Q: Let's begin with the two partners. The target is a YlxR family protein from Thermus, possibly a single domain of it, and the binder is a nanobody, numbered sequentially along the chain shown.
Target: MKHVPIRMCVACRRRRPKGELLRILLTADGFQLDPSGKLPGRGAYVCPDSPECWQEKKLRRFAGSRAKALSEALIALLGGMDGQSTHLPAG
Starting binder: QVQLQESGGGLVQAGGSLRLSCAASGTISSIYFMGWYRQAPGKQREWVAGIISSGTAAYADFVKGRFTISRDNAKNTVFLQMNSLKPEDTAVYYCNRNSGGRPYGYGPWGKGTQVTVSS

Predicted complex (target, then binder):
């Protein structure tokens, strides 16, 4: 089969299949996390399975002054995605 | 692989405080993410707060401002200070960490610690 797109994590700089990474869009004054990958525009990527990559200092060269807020947002999104481990029936 | 044990729960009146502890079987300095979660009867388990090794923390919207997560590497312990408790905070509270290189709380769940807030 064909080509799987490869992207680099902005924190650890490892190259991985795009589908294994969390997409981030930087904006003029902020950022937007894109777990679906469907938002338009050019994105950057971070390892969602490696909390070391969510540290402010690892994100600084990518996000500049937004690195702390980005770190907090990654913790909230990726730490909060645990709900699937105890899924209850609809209700 | 580090084992985690929750403690510090109890019965408290609304407006009161509790401090939960998450004791590790090994040094927590090598654990890059630790989180607190809770589950009330008939509800899905939900994330409450998380902290990474650098000390940066984040909180779910429903508890922000009332709870503080912290870690003490010398004591191999992560804490959840819970203030201004409300009856809707009644749940079993669990701590967990990322496991197997995954960022989610995929490690085995412990027994948790019951928090009951009476009105």
């Amino acid at each position: 089969m064909k080509h799987v797109p490869i992207r680099m994590c902005v924190a650890c700089r490892r190259r991985r299949p795009k589908g294994e990474l969390l997409r981030i869009l930087l904006t003029a004054d902020g950022f937007q996390l894109d777990p679906s990958g469907k938002l338009p525009g050019r994105g950057a990527y971070v390892c969602p399975d490696s909390p070391e990559c969510w540290q402010e200092k690892k994100l600084r060269r990518f996000a500049g002054s937004r690195a702390k807020a980005l770190s907090e947002a990654l913790i909230a999104l990726l730490g909060g995605m645990d709900g699937q481990s105890t899924h209850l029936p609809a209700g | 692989q580090v084992q985690l044990q929750e403690s510090g729960g109890g019965l408290v009146q609304a407006g009161g405080s509790l401090r939960l502890s998450c004791a590790a079987s090994g040094t927590i300095s090598s654990i890059y993410f630790m989180g607190w979660y809770r589950q009330a009867p008939g509800k899905q388990r939900e994330w409450v707060a998380g902290i990474i090794s650098s000390g940066t923390a984040a909180y779910a919207d429903f508890v922000k401002g009332r709870f503080t997560i912290s870690r003490d590497n010398a004591k191999n312990t992560v804490f959840l200070q819970m203030n201004s408790l409300k009856p809707e905070d009644t749940a079993v509270y669990y701590c967990n960490r990322n496991s197997g290189g995954r960022p989610y709380g995929y490690g085995p769940w412990g027994k948790g610690t019951q928090v009951t807030v009476s009105s």
How does the starting design sit?

A: All three CDRs touch a surface built from target helices and loops. In CDR1, Y32 and F33 lie against the target's P51, with F33 also reaching W54 and G79. In CDR2, I52 contacts W54, Q55 and I75, T56 touches I75, and A58 nestles against E72, I75 and A76. In CDR3, N98 meets P51, P103 contacts P48, D49 and W54, and Y104 reaches L78 and M81. Two framework residues join in: Y37 hydrogen-bonds to the backbone of the target's G79, and W47 covers A76, G79 and G80. The structures are predicted, and the binding labels come from scoring their interfaces, so everything here is computed, not measured.

Q: The first mutant is S54->N + G105->H, one mutation in CDR2 and one in CDR3. How does it do?

A: It underperforms the parent in silico by a wide margin, so the starting design remains the parent. S54 only grazes the target's Q55, while N54 makes fuller contact with it. Neither G105 nor H105 has a lasting target contact. The binder shifts in the model, but these contacts don't explain so large a drop.

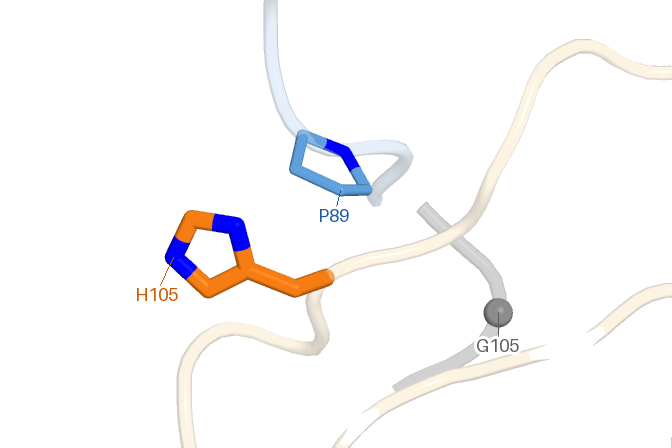
G105->H beside the target's P89, with the old side chain in gray, the new one in orange and the target in blue; the old binder is laid onto the new pose. Here and below, any dashes link polar atoms that lie close in one sampled model; some don't hold up in repeat predictions, and the text doesn't count them.

Q: Next, Y32->S + I52->N, in CDR1 and CDR2?

A: This mutant is expected to hurt binding badly, and the parent stays. Y32 covers the target's P51 and E52, and I52 sits against W54, Q55 and I75. With both replaced, the model no longer settles on a reliable pose, so there are no new contacts to read. A likely reason is that small or polar side chains give up nonpolar contact that both positions supply.

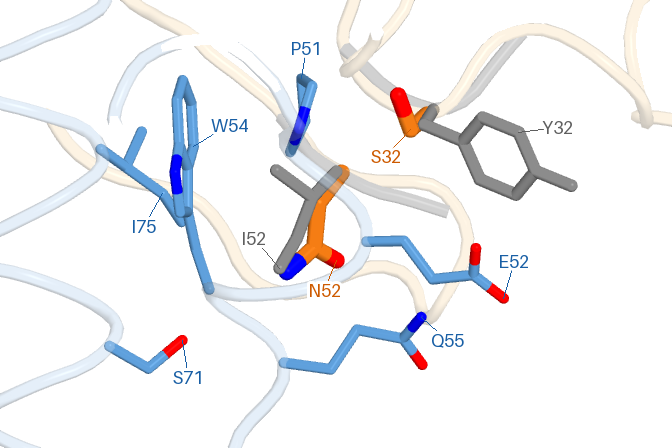
I52->N and Y32->S near the target's P51, E52, W54, Q55, S71 and I75, with the variant laid onto the earlier design's pose.

Q: And G50->D + I52->V + Y106->R, two mutations in CDR2 and one in CDR3?

A: It underperforms far below the parent in silico and is dropped. In the parent, G50 lightly touches the target's I75, I52 holds W54, Q55 and I75, and Y106 has no lasting contact. The mutant's placement is too uncertain to interpret. One possible factor is D50, which would bring a charge close to nonpolar I75, but the three mutations can't be separated.

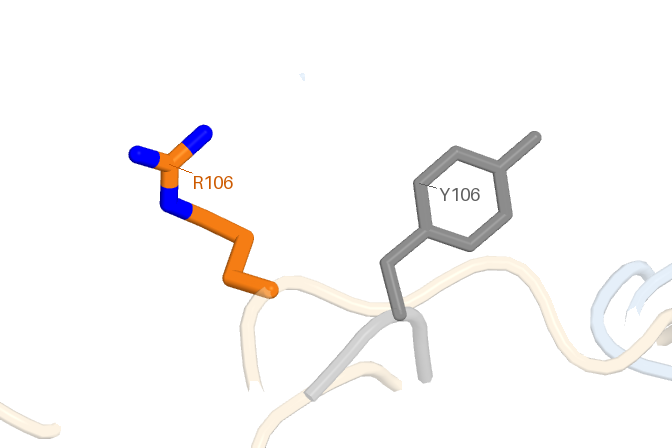
Y106->R, with the variant laid onto the earlier design's pose and no target residue close enough to be drawn.

Q: What about F33->Y + T56->N, in CDR1 and CDR2?

A: This mutant outperforms the parent in silico and becomes the new parent. Y33 keeps F33's contacts with the target's P51, W54 and G79 and adds I75. T56 touches I75, whereas N56 hydrogen-bonds to the backbone of E56. I31 gains contact with E52, while Y32 lets go of P51 and E52. The polar amide of N56 plausibly suits the exposed backbone there, though the gain belongs to the pair.

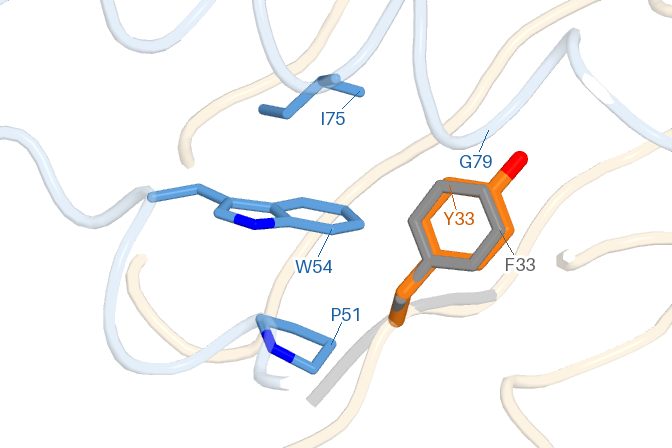
F33->Y beside the target's P51, W54, I75 and G79.

Q: On that parent, A58->F + N98->F + Y104->I, one mutation in CDR2 and two in CDR3?

A: Binding is expected to suffer severely, so the parent holds. A58 fits against the target's E72, I75 and A76, Y104 lies on L78, and N98 now has no steady contact. No dependable pose emerges for the mutant. Phenylalanine is much larger than alanine, so crowding at position 58 is a reasonable guess, but no single mutation can be blamed.

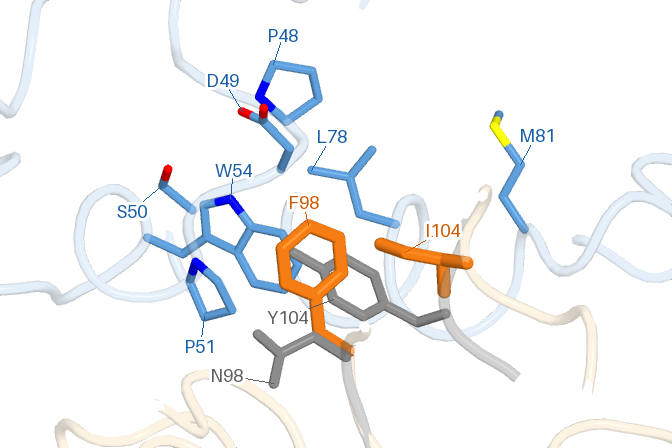
Y104->I and N98->F near the target's P48, D49, S50, P51, W54, L78 and M81, with the variant laid onto the earlier design's pose.

Q: Y33->V + S99->Y + Y104->I, in CDR1 and twice in CDR3?

A: The mutant outperforms its parent in silico, and all three mutations carry forward. V33 keeps the target's P51, W54 and G79 but loses I75. Y99 makes a slight contact with D49 where S99 has none, and I104 gives up L78. As the binder shifts, S30 gains a hydrogen bond and contact with E52, N56 touches E56, and Y37 loses its bond to the G79 backbone. The new contacts around E52 and E56 may compensate for those losses, but credit stays shared.

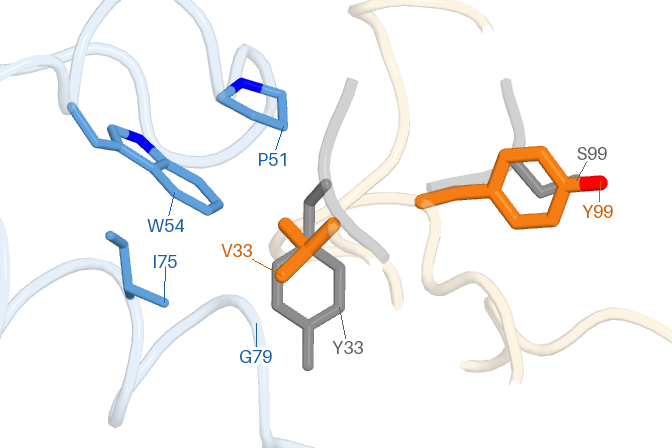
Y33->V and S99->Y near the target's P51, W54, I75 and G79.

Q: S30->Y + I31->V + R102->N, two mutations in CDR1 and one in CDR3?

A: This one is expected to hurt a great deal, and the parent is kept. S30 hydrogen-bonds to the target's E52, I31 brushes P51, and R102 brushes D49. None of the replacements keeps a steady contact. The pose moves, N56 loses E56, and the backbone bond between G101 and the target's L78 disappears. Losing positive R102 near negative D49 could contribute, but the effects are entangled.

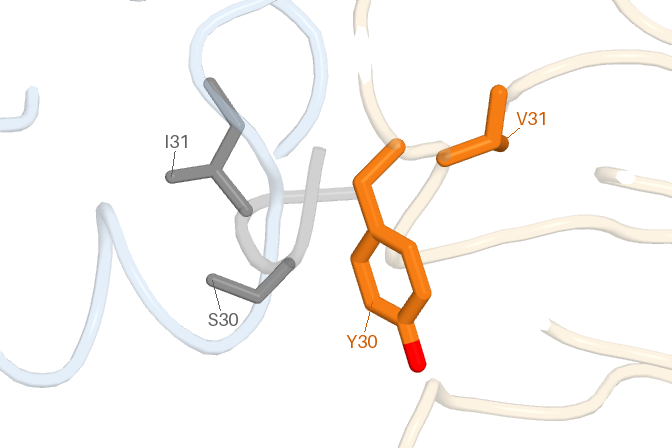
S30->Y and I31->V, with the old binder laid onto the new pose and no target residue close enough to be drawn.

Q: V33->Y + G101->R + I104->N, in CDR1 and twice in CDR3?

A: In silico, this mutant outperforms the parent and replaces it. Y33 touches the target's P51 and G79, without V33's contact with W54. G101 trades its backbone bond with L78 for side-chain contact with L88 and P89, and N104 grazes Q84. Elsewhere, Y32 regains P51, Y37 regains its bond to the G79 backbone, and Y99 settles more fully on D49, while S30 loses E52. Arginine's length probably helps it reach L88 and P89, but the improvement belongs to the whole set.

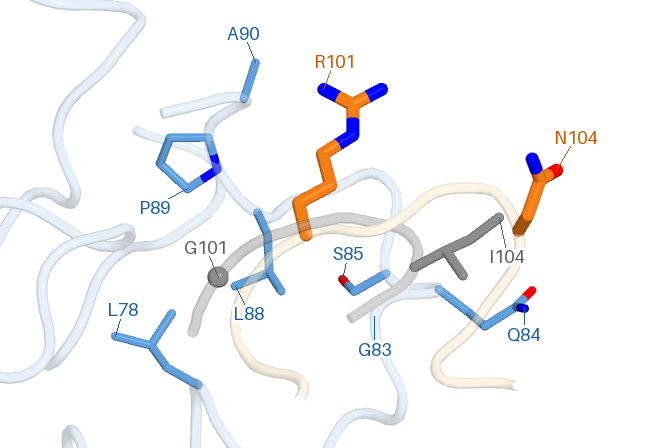
G101->R and I104->N near the target's L78, G83, Q84, S85, L88, P89 and A90.

Q: Y33->H + G100->L, in CDR1 and CDR3?

A: The mutant underperforms heavily in silico, leaving the parent in place. H33 keeps the target's P51 and exchanges G79 for W54. G100 shares a backbone hydrogen bond with L78, whereas L100 contacts D49 instead. The pose shifts, I52 loses P51, and Y99 loses D49 and W54. Leucine's added bulk may disturb this part of CDR3, though H33 could share the blame.

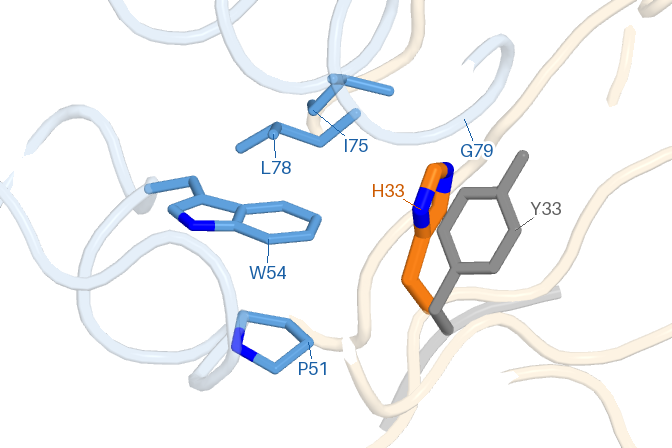
Y33->H near the target's P51, W54, I75, L78 and G79.

Q: G50->Q + S54->P + G105->D, with two mutations in CDR2 and one in CDR3?

A: A large loss is expected, and the parent survives. G50 skims the target's I75, S54 rests against Q55, and G105 skims D82 and Q84. The mutant has no trustworthy placement to compare. D105 would put a negative charge near negative D82, so repulsion is one possible cause among three mutations.

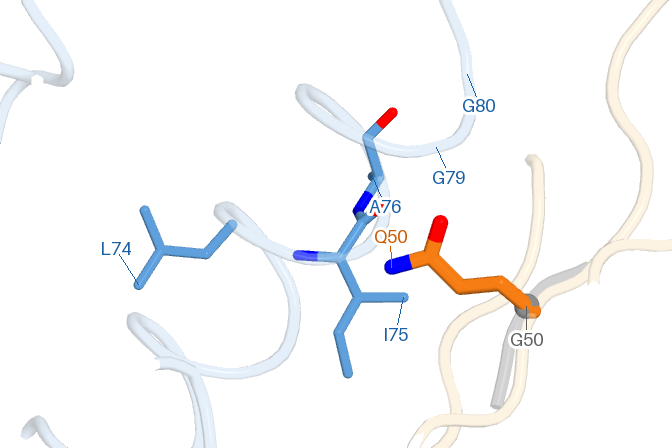
G50->Q near the target's L74, I75, A76, G79 and G80, with the variant laid onto the earlier design's pose.

Q: G50->P + S54->G + R101->G, again two in CDR2 and one in CDR3?

A: It falls far short of the parent in silico and is set aside. P50 contacts the target's I75 more fully than G50 does, but G54 barely reaches Q55, and G101 gives up L88 and P89 for faint touches on P48, D49 and L78. The pose shifts, costing Y37's bond to the G79 backbone and R102's backbone bond with G83. Glycine has no side chain to replace arginine's reach, which may matter here.

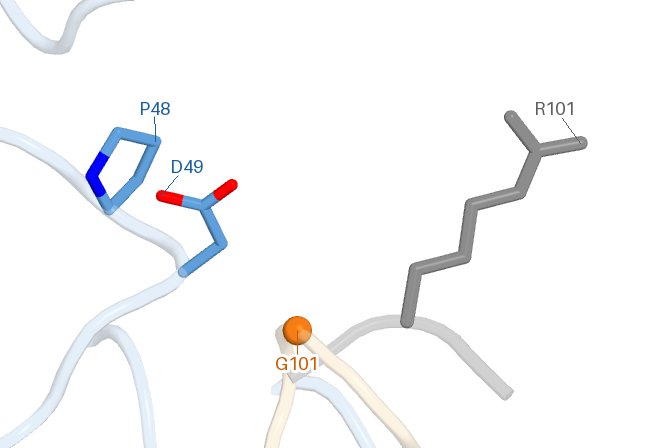
R101->G near the target's P48 and D49, with the old binder laid onto the new pose.

Q: I52->F + Y99->S + R101->G, one mutation in CDR2 and two in CDR3?

A: Predicted binding drops sharply, and the parent stands. I52 contacts the target's P51, W54, Q55 and I75; Y99 covers D49, P51 and W54; R101 reaches L88 and P89. The mutant yields no pose worth reading. Two of the three mutations remove large side chains from the interface, which may well weaken it, but their separate effects are unknown.

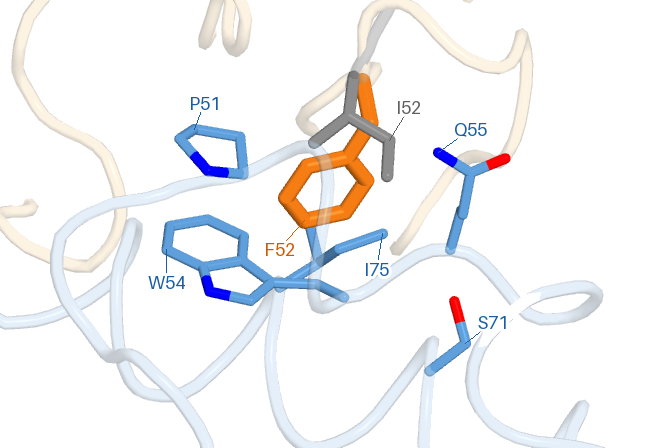
I52->F near the target's P51, W54, Q55, S71 and I75, with the variant laid onto the earlier design's pose.

Q: N56->D + Y99->W, in CDR2 and CDR3?

A: The mutant underperforms in silico, by a plain margin rather than a drastic one, and the parent remains. W99 keeps Y99's contacts with the target's D49, P51 and W54. D56 keeps the hydrogen bond to the E56 backbone but sets a negative charge close to that glutamate, so repulsion is a plausible cost. R101 also loses P89, R102 its backbone bond with G83, and Y106 its bond to the L78 backbone.

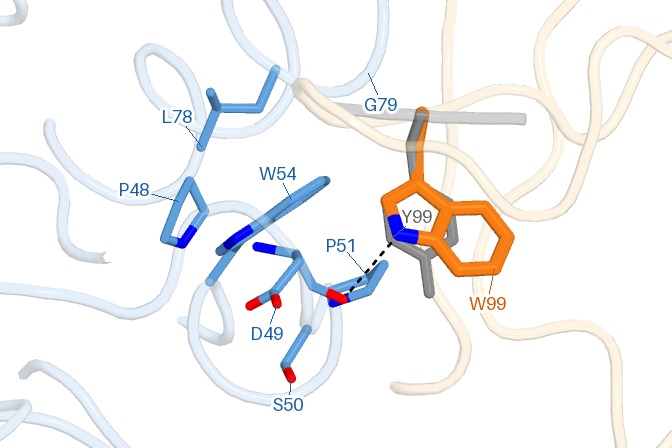
Y99->W near the target's P48, D49, S50, P51, W54, L78 and G79.

Q: Y33->L + S54->E + Y106->T, one mutation in each CDR?

A: This mutant is expected to hurt binding strongly, so nothing carries forward. L33 keeps the target's P51 and swaps G79 for W54, and E54 still contacts Q55. Y106 makes hydrogen bonds to the backbone of L78 and G83 and lies against D82 and G83, while T106 only skims D82. The pose shifts, and Y99 loses D49 and P51. Threonine is smaller than tyrosine and lacks its ring, a likely part of the loss at 106.

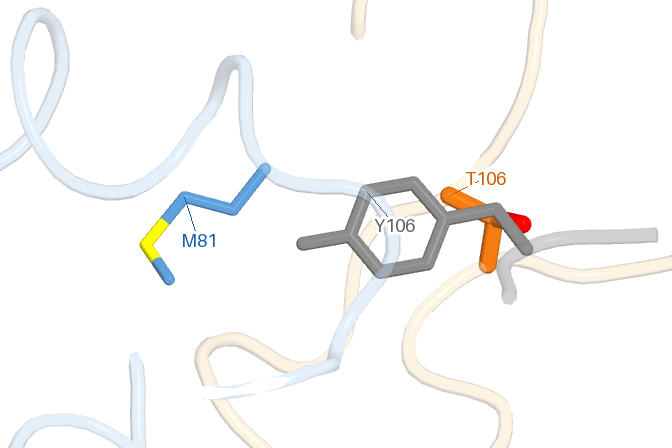
Y106->T near the target's M81, with the old binder laid onto the new pose.

Q: G50->F + G105->D, in CDR2 and CDR3?

A: It underperforms by a wide margin in silico, and the parent is unchanged. Both glycines make only light contacts, G50 with the target's I75 and G105 with D82 and Q84. The model can't place the mutant with confidence. Phenylalanine's bulk at position 50 may crowd the interface, but D105 arrives with it, so the cause stays open.

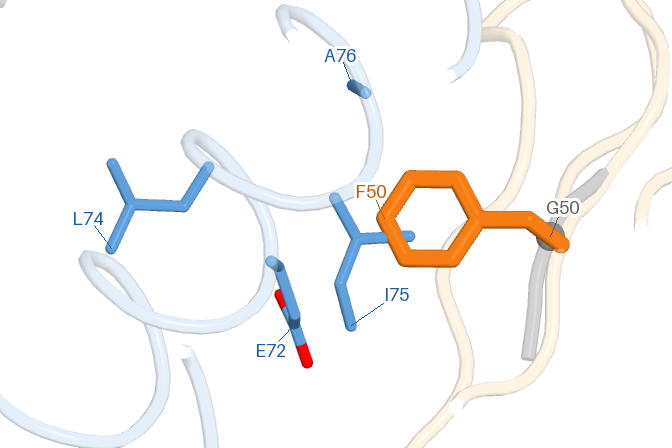
G50->F near the target's E72, L74, I75 and A76, with the variant laid onto the earlier design's pose.

Q: I52->W + N56->Y, both in CDR2?

A: A severe loss is expected, and the parent stays put. I52 fits among the target's P51, W54, Q55 and I75, and N56 hydrogen-bonds to the E56 backbone. Once both change, the predicted arrangement becomes unreliable. Two much bulkier aromatic side chains may be too large for this region, though the model can't say which matters more.

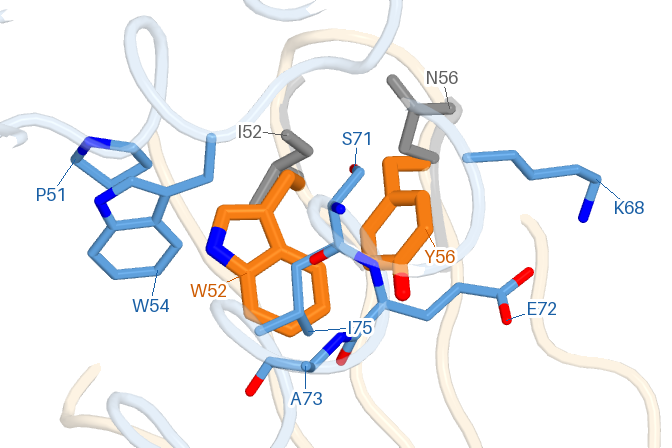
N56->Y and I52->W near the target's P51, W54, K68, S71, E72, A73 and I75, with the variant laid onto the earlier design's pose.

Q: I52->V + A57->D + Y106->T, two in CDR2 and one in CDR3?

A: The mutant underperforms plainly in silico, and the parent is retained. V52 holds the target's Q55 and I75 but loses P51 and W54. D57 brings a negative charge close to E72, and T106 loses all of Y106's contacts with L78, D82 and G83. S53 gains a hydrogen bond to Q55, yet R101 loses P89. Like charges at 57 and 72 offer one plausible reason, alongside the other losses.

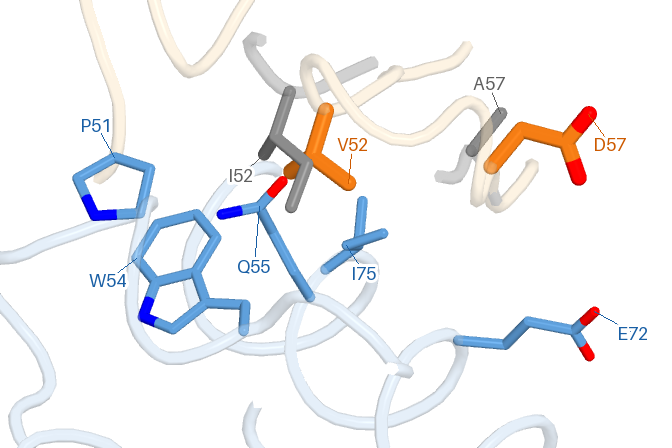
I52->V and A57->D near the target's P51, W54, Q55, E72 and I75.

Q: A58->L + Y99->S + R102->I, one mutation in CDR2 and two in CDR3?

A: Predicted binding worsens greatly, so the parent keeps its place. A58 sits against the target's E72, I75 and A76, Y99 against D49, P51 and W54, and R102 shares a backbone bond with G83. The mutant's pose can't be trusted. Serine is far smaller than tyrosine and would probably give up contact at 99, but the other two mutations may matter as much.

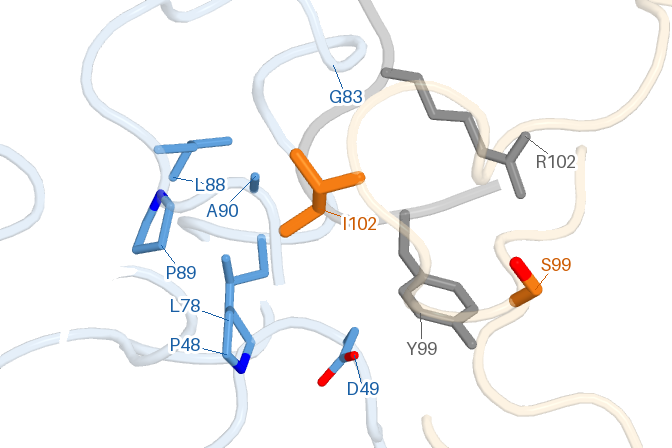
R102->I and Y99->S near the target's P48, D49, L78, G83, L88, P89 and A90, with the variant laid onto the earlier design's pose.

Q: I52->L + Y106->D, in CDR2 and CDR3?

A: It underperforms far below the parent in silico and is rejected. L52 keeps the target's W54, Q55 and I75 but loses P51. D106 keeps none of Y106's contacts with L78, D82 and G83. The pose shifts, and R101 lets go of L88 and P89. Aspartate lacks tyrosine's ring and adds a negative charge near D82, so the change at 106 is a plausible contributor.

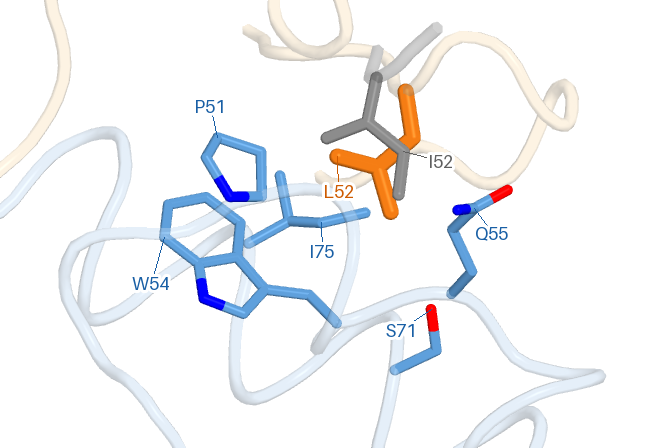
I52->L near the target's P51, W54, Q55, S71 and I75.

Q: Which design is the overall best, then?

A: It is the mutant that brings in V33->Y, G101->R and I104->N. Relative to the start, it carries F33->Y, T56->N, S99->Y, G101->R and Y104->N, and it outperforms the starting design by a wide margin in silico, with a confident predicted interface.
Final binder: QVQLQESGGGLVQAGGSLRLSCAASGTISSIYYMGWYRQAPGKQREWVAGIISSGNAAYADFVKGRFTISRDNAKNTVFLQMNSLKPEDTAVYYCNRNYGRRPNGYGPWGKGTQVTVSS

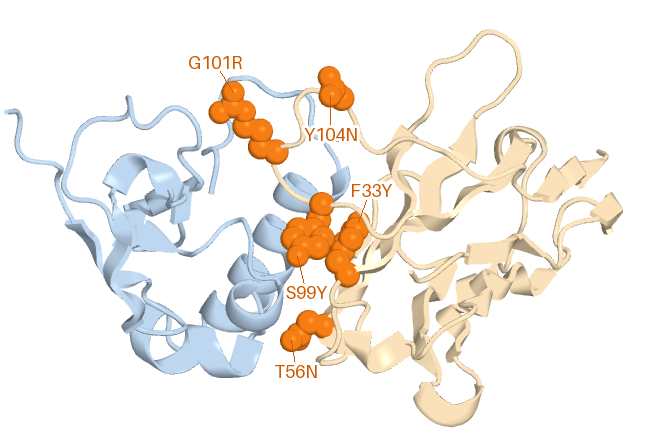
The whole final complex, with the target in pale blue, the binder in pale orange and the side chains that differ from the start as orange spheres.

Q: What does this target want from a binder?

A: Every mutant combines mutations, so these are leanings in the predictions rather than isolated effects. They favor a nonpolar CDR2 center: I52 lies among the target's P51, W54, Q55 and I75, and every mutant that replaces it, even with valine or leucine, does worse. Beside it, the predictions favor small residues at G50 and A58, and serine at 54. At 56, asparagine suits the E56 backbone; aspartate and tyrosine appear only in losing mutants. Extra negative charge near E56, E72 or D82 looks unwise.

In CDR1, position 33 wants a side chain that can lie against P51. Tyrosine is in the final design, but valine also appears in an improving mutant, so an aromatic ring isn't strictly required.

In CDR3, the predictions favor a large aromatic at 99 against D49, P51 and W54, with tyrosine the safest choice; arginine at 101 to reach L88 and P89; and tyrosine at 106 to engage L78, D82 and G83. Glycine at 100 and 105 and arginine at 102 are best left alone, since every mutant that changes them loses. Position 104 looks more forgiving, with isoleucine and asparagine both appearing in improving mutants.